# Designing a nanobody against a Campylobacterales transglutaminase-like protein

The target is a transglutaminase-like domain-containing protein from Campylobacterales, and the sequence used may be just one domain of it. The binder is a 123-residue nanobody, numbered sequentially rather than by an antibody scheme. Every structure and outcome here is computed, and none has been measured in an experiment.

Target sequence: MNQVRMDDYTKRLSFHLSKGCKKNELCEVQSFLDLVTNIPYKINESIARSSKHVIKQNYGDCDDKSNLLISLLKAKNYEAYFVLVPKHIFVIVHLKNKLKNKKALYVNKKAFYILESTATNSKIGFRFKYNFDEIEAIIDPFKNKKLLIKSLEYK

Starting nanobody: QVQLVESGGGLVQAGGSLRLSCAASGAFSSLIAMTWFRQAPGKEREFVAAVGFKSRRLTYLPSVKGRFTISRDNAKNTVYLQMSSLKPEDTAVYYCGGGRLTFSRDPEDMNYWGQGTQVTVSS

Predicted complex (target, then binder):
Amino acid sequence: MNQVRMDDYTKRLSFHLSKGCKKNELCEVQSFLDLVTNIPYKINESIARSSKHVIKQNYGDCDDKSNLLISLLKAKNYEAYFVLVPKHIFVIVHLKNKLKNKKALYVNKKAFYILESTATNSKIGFRFKYNFDEIEAIIDPFKNKKLLIKSLEYK
Amino acid sequence: QVQLVESGGGLVQAGGSLRLSCAASGAFSSLIAMTWFRQAPGKEREFVAAVGFKSRRLTYLPSVKGRFTISRDNAKNTVYLQMSSLKPEDTAVYYCGGGRLTFSRDPEDMNYWGQGTQVTVSS
């Protein structure tokens, strides 16, 4: 299992994107998601190349955009993980405040919202469109560790 | 709450076939997937094949794809591993694992295990 590492460029970018949000987690996380969904493929590939290579060796192909997104979140101390499903990886993030009219993936009784970096006009709390038997793993790429799942609900 | 019992192992010549069964009893409806693993002497337990119950997704170890087929009989709460074109390197104890939460190839994610059934392939 390979570890994703934070660099100074990503830290600066995360801080810049969050400056106008006044510690509002919705504002910060949506700003990270907006950046990632609009970043050109070549630029995103350059930023996340080593992380993509490392993840691909252990858990299949990981989108450069997903690596960037989770790095931006980590730089602001958000709890976030990769969810591996057939031929796709997406990010889930814990928010302190529950989103109105959005379902969350409850992992070990803690609420996580889906961030889909490949969808146009993607919003925090993107719907979960898989069966649980399609989830292959939930991964903390910064600790190079698979999360031990004791309970799982989508509500 | 779930008991898993493997059967169908034995001694077979190379090129032969065996059908393994994993019968589940107890709270079978709590399982979302069943997975076959194998372990040869001195080696770690290795993923072989899995079936997701709702998605009907099938996944195989590359070295057995095309030779092994996993299937499920919902009426009997049983999962099968049909093995054909067997090779000496397929010799191992075969284990059935049951998962309640995710579709995983990792032994640590299994909630239930059977006792195993020996498969020996002679040349």

The starting design sits against a short target helix, Phe132 to Glu134, and the loops and strands nearby. Ile32, in the nanobody's CDR1, rests on the target's Phe132 and Asp133. In CDR2, the backbone of Phe53, Lys54 and Ser55 hydrogen-bonds to Asp133, while Arg57 reaches the target's Pro86 and Glu136.

In CDR3, Leu101 lies against the target's Ile149, Lys150 and Ser151. Thr102 touches the target's Ile135, and Phe103 forms a backbone-to-backbone hydrogen bond with that same residue. The nanobody's Asp106 and Asp109 make salt bridges with the target's Lys146.

Each trial edits the current lead, the best nanobody so far, and is compared with it.

## Trial 1: S55K

How would you characterise the impact of S55K on the bound state?

Prediction: It is greatly destabilised, and the starting design remains the lead.

Ser55 in CDR2 hydrogen-bonds to the target's Asp133 through both backbone and side chain, and rests against Glu134. With lysine there, no reliable pose emerges. A positive charge might seem to suit these acidic neighbours, but the position probably needs a short hydroxyl side chain that fits close to Asp133.

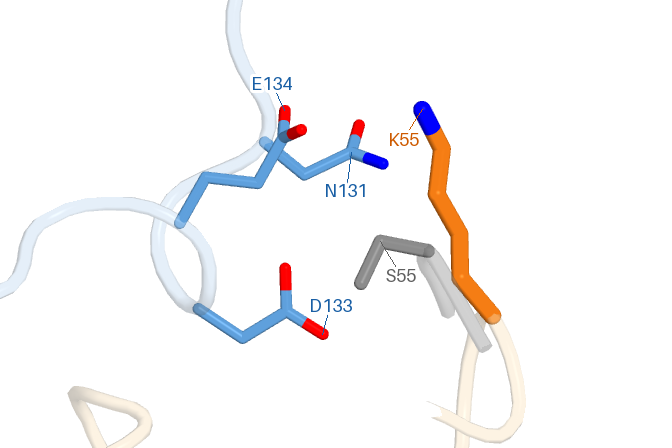
S55K beside the target's Asn131, Asp133 and Glu134, with the old side chain in gray, the new one in orange and target residues in blue. Dashes in these pictures mark polar contacts in a single prediction; the text follows the consensus of the predictions, so the two can differ.

## Trial 2: R57W

True or false: R57W is predicted to strengthen binding to the target.

Prediction: False; modelled binding gets much weaker, so the edit is dropped.

Arg57 in CDR2 lies against the target's Pro86 and Glu136 and forms a salt bridge with the glutamate. The tryptophan variant cannot be placed with confidence. Its rigid, uncharged ring is probably a poor substitute for a flexible side chain ending in a positive charge.

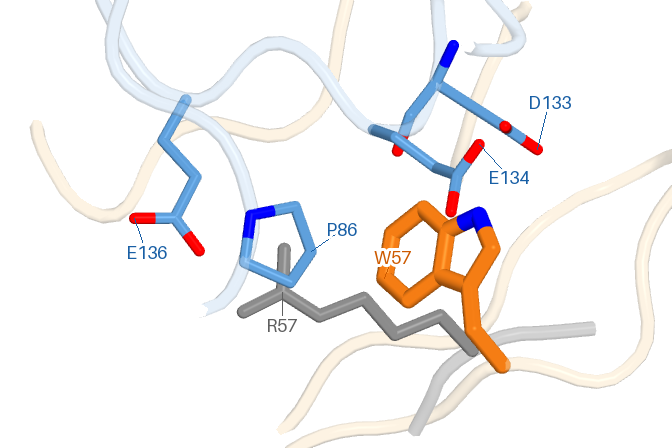
R57W laid onto the earlier design's pose, near the target's Pro86, Asp133, Glu134 and Glu136.

## Trial 3: R57N and L101E

Is the variant with R57N and L101E an improvement over the current lead?

Prediction: No, it is a large step backward, and neither edit is kept.

No dependable pose is found. Asparagine lacks the charge that Arg57 offers the target's Glu136, while glutamate puts a charge where CDR3's Leu101 lies against the target's Ile149, Lys150 and Ser151. Either could be harmful, and this trial cannot separate them.

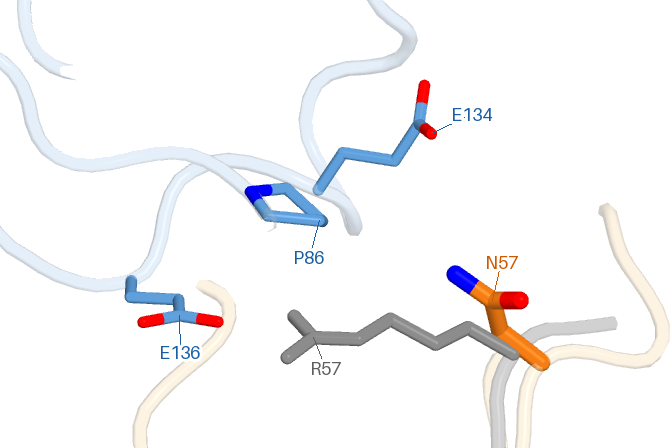
R57N laid onto the earlier design's pose, with the target's Pro86, Glu134 and Glu136.

## Trial 4: R105K

What does R105K do to the bound state?

Prediction: It is essentially unaltered, and the lead keeps Arg105.

This CDR3 arginine only grazes the target's Glu136, and lysine makes no consistent contact at all. The edit preserves the charge and gives up very little, which probably explains the lack of effect.

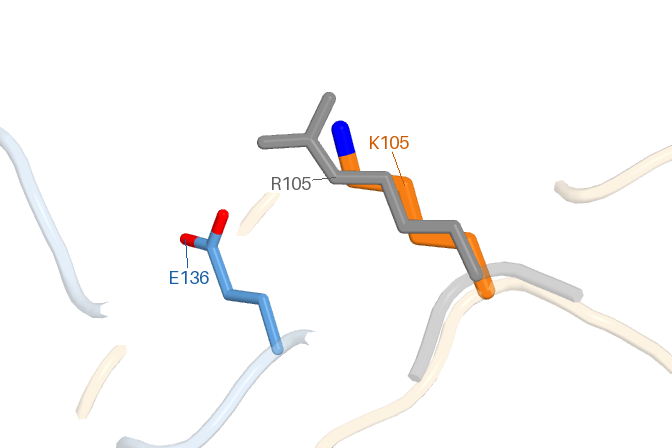
R105K and the target's Glu136.

## Trial 5: G52R and T102Y

True or false: G52R and T102Y together strengthen predicted binding.

Prediction: True, modelled binding improves, and this variant becomes the current lead.

Gly52 in CDR2 hardly reaches the target's Asp133. Arginine lies along Asp133 and Glu136, hydrogen-bonds to the backbone of the former and makes a salt bridge with the latter. In CDR3, Tyr102 keeps threonine's contact with the target's Ile135 and extends to Ile149.

Their neighbours adjust too. The nanobody's Arg57 moves its packing and salt bridge from Glu136 to Glu134, Phe103 settles against Glu136, and Ile32 loses touch with Phe132. Each of these target glutamates now has its own arginine, a plausible source of the gain, although neither edit can be credited alone.

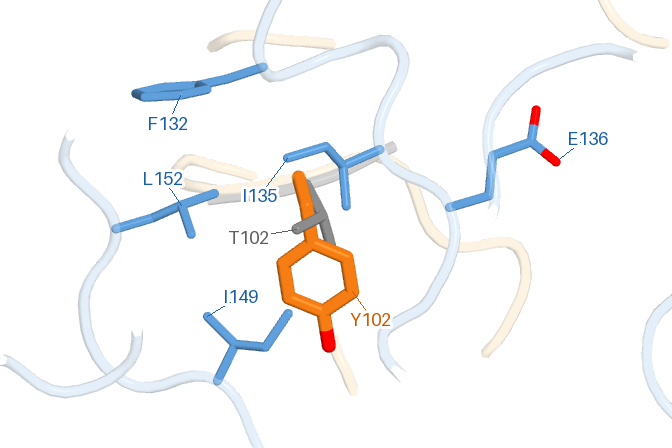
T102Y among the target's Phe132, Ile135, Glu136, Ile149 and Leu152.

## Trial 6: R57H

Does R57H improve on the current lead for binding the target?

Prediction: No, it is a step backward, and Arg57 stays.

Histidine still rests against the target's Pro86 and Glu134, but the salt bridge to Glu134 becomes a hydrogen bond. Histidine is mostly uncharged at neutral pH. Since the packing partners are the same, the missing charge is the likely cost.

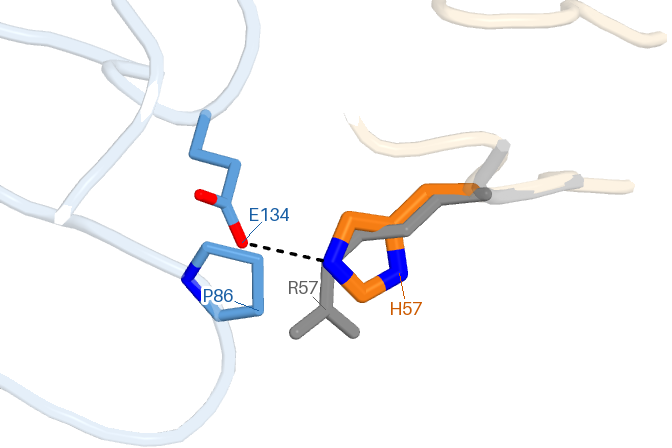
R57H next to the target's Pro86 and Glu134.

## Trial 7: R57N

How would you characterise the impact of R57N alone on the bound state?

Prediction: It is severely destabilised, so the lead is unchanged.

Arg57's contacts with the target's Pro86 and Glu134 give way to an uncertain pose. In this lead, asparagine is damaging even with the nanobody's Leu101 intact. Taken with tryptophan and histidine, the result suggests that position 57 needs both reach and positive charge.

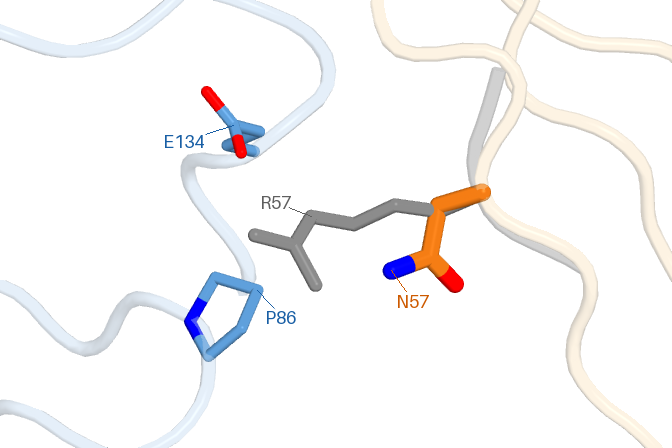
R57N laid onto the earlier design's pose, beside the target's Pro86 and Glu134.

## Trial 8: Y102R

True or false: Y102R is expected to strengthen binding.

Prediction: False; computed binding gets weaker, and the lead retains Tyr102.

Tyrosine covers the target's Ile135 and Ile149, whereas arginine touches only Ile149. The backbone hydrogen bond between the nanobody's Phe103 and Ile135 also disappears. A charged side chain seems ill suited to this hydrophobic patch and may pull the neighbouring backbone out of position.

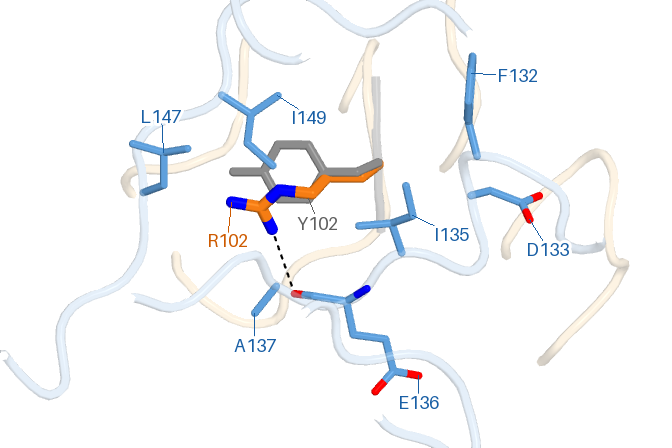
Y102R with target residues including Phe132, Ile135, Leu147 and Ile149.

## Trial 9: G99L

Is the G99L variant an improvement over the current lead?

Prediction: Yes, it is an improvement, and Leu99 is carried forward.

The contacts do not explain this result. Neither glycine nor leucine at this CDR3 position touches the target consistently, and the nanobody's Asp106 even loses its salt bridge with the target's Lys146. Leucine might restrict the loop's flexibility or support it from within, but that is conjecture.

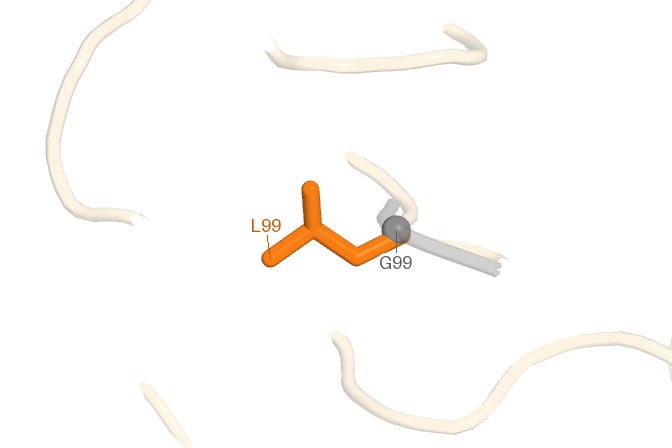
G99L, with no target residue close enough to be drawn.

## Trial 10: D109W

How does D109W affect the bound state?

Prediction: It is strongly destabilised, and the edit is discarded.

Asp109 in CDR3 supplies the current lead's remaining salt bridge to the target's Lys146. With tryptophan, the nanobody has no convincing placement. The lost charge pairing is a likely cause, though the bulky ring could also disturb the loop.

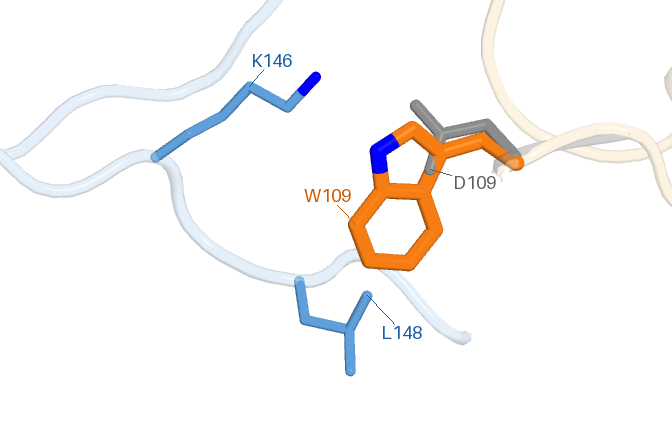
D109W laid onto the earlier design's pose, near the target's Lys146 and Leu148.

## Trial 11: Y102I

True or false: Y102I strengthens predicted binding to the target.

Prediction: True, binding is expected to improve, and the Ile102 variant takes the lead.

Isoleucine keeps tyrosine's contact with the target's Ile135 but gives up Ile149. Elsewhere in CDR3, Asp106 regains its salt bridge with the target's Lys146. A compact hydrophobic side chain may let the loop seat better. Across the residues tried here, contact with Ile135 appears to matter more than reaching Ile149.

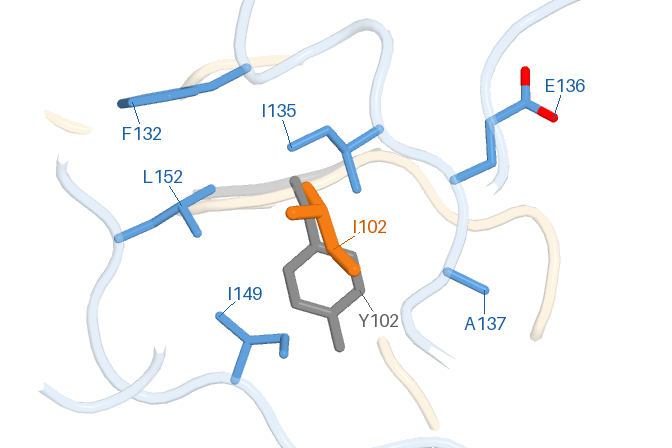
Y102I amid the target's Phe132, Ile135, Glu136, Ala137, Ile149 and Leu152.

## Trial 12: S55R

Is S55R an improvement over the current lead for binding the target?

Prediction: No, it is a major step backward, and Ser55 is retained.

Serine still hydrogen-bonds to the target's Asp133 and touches Glu134 in the lead, while the arginine variant yields no trustworthy pose. This echoes the lysine result. Long side chains probably crowd the close approach of CDR2 to the helix, however attractive their charge.

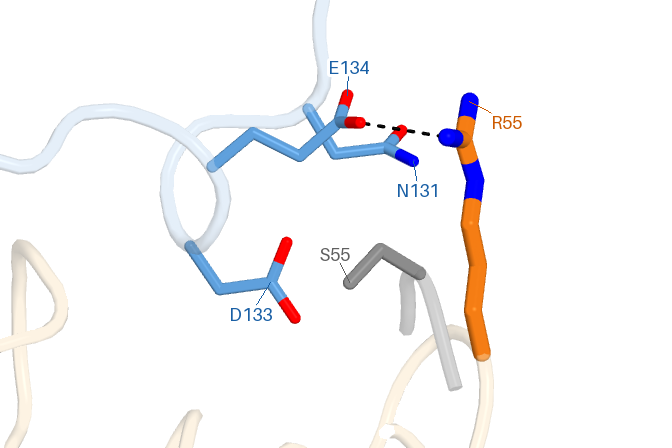
S55R beside the target's Asn131, Asp133 and Glu134.

## Trial 13: R52K

How would you characterise the impact of R52K on the bound state?

Prediction: It is greatly destabilised, so the lead keeps Arg52.

Arginine here lies against the target's Asp133 and Glu136, bonding to the Asp133 backbone and the Glu136 carboxylate. Lysine has the same charge, yet leaves the pose unresolved. Arginine's broad guanidinium group can probably serve both partners in a way that lysine's shorter side chain and single amino group cannot.

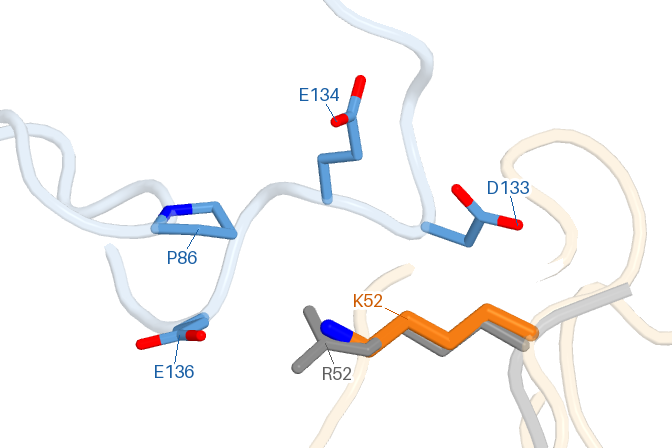
R52K with the target's Pro86, Asp133, Glu134 and Glu136.

## Trial 14: D106E

True or false: D106E is predicted to strengthen binding.

Prediction: False; modelled binding is essentially unchanged, and Asp106 stays.

Aspartate forms a salt bridge with the target's Lys146, whereas the longer glutamate only brushes it. This bridge seems dispensable, consistent with G99L improving the design despite losing it.

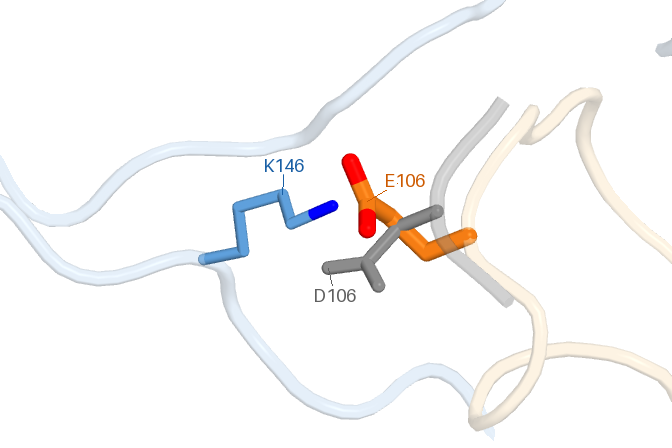
D106E and the target's Lys146.

## Trial 15: I32Y and S55R

Do I32Y and S55R together improve on the current lead?

Prediction: No, they are a large step backward, and neither is adopted.

In the lead, CDR1's Ile32 rests on the target's Asp133, while Ser55 bonds to Asp133 and touches Glu134. The variant cannot be positioned reliably. S55R alone is already very damaging, so this says little about tyrosine at position 32.

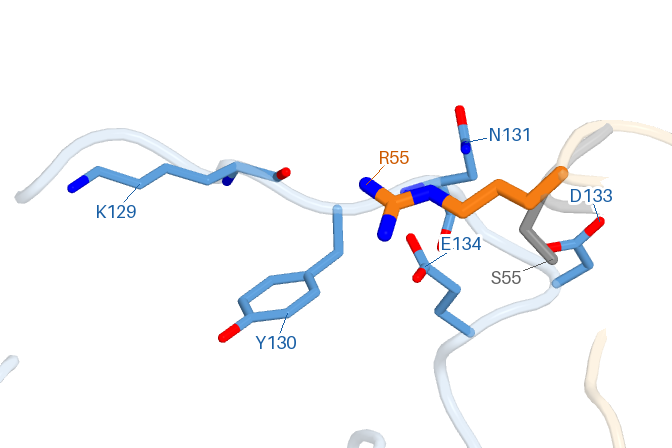
S55R laid onto the earlier design's pose, near the target's Lys129, Tyr130, Asn131, Asp133 and Glu134.

## The resulting design

The best design is the one from trial 11, which differs from the start by G52R, G99L and T102I. It is predicted to bind far better than the starting nanobody, and its interface is modelled with confidence.

Final nanobody: QVQLVESGGGLVQAGGSLRLSCAASGAFSSLIAMTWFRQAPGKEREFVAAVRFKSRRLTYLPSVKGRFTISRDNAKNTVYLQMSSLKPEDTAVYYCGGLRLIFSRDPEDMNYWGQGTQVTVSS

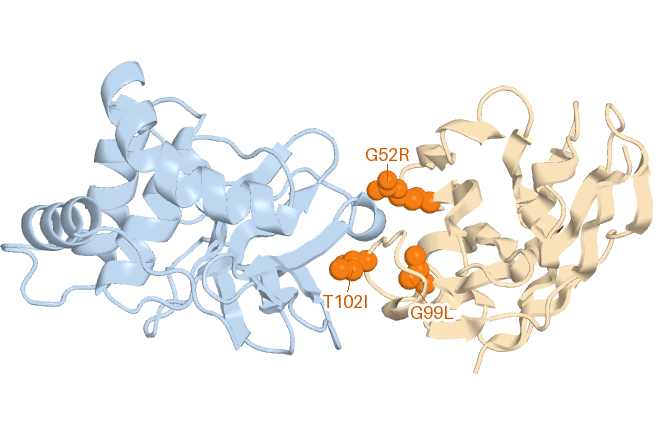
The whole final complex, with the target in pale blue, the nanobody in pale orange and the side chains that differ from the start as orange spheres.

## What this target wants from a binder

The predictions favour a CDR2 fitted closely to the target's acidic stretch. The nanobody's backbone at positions 53 to 55 bonds to Asp133, helped by a small serine at 55. Arginine at 52 engages Asp133 and Glu136, and arginine at 57 pairs with Glu134.

In CDR3, they favour a compact hydrophobic residue at 102 against the target's Ile135, with Phe103's backbone hydrogen bond preserved, and aspartate at 109 facing Lys146. Leucine at 99 helps for reasons the contacts leave open. Ile32 and Leu101 also contact the target, but neither is tested alone. Positions 105 and 106 tolerate the like-charged replacements tried.

The modelled results argue against long basic residues at 55, lysine at 52, uncharged replacements at 57, arginine at 102 and tryptophan at 109. Complementary charge appears to help only where the side chain's length and shape also fit.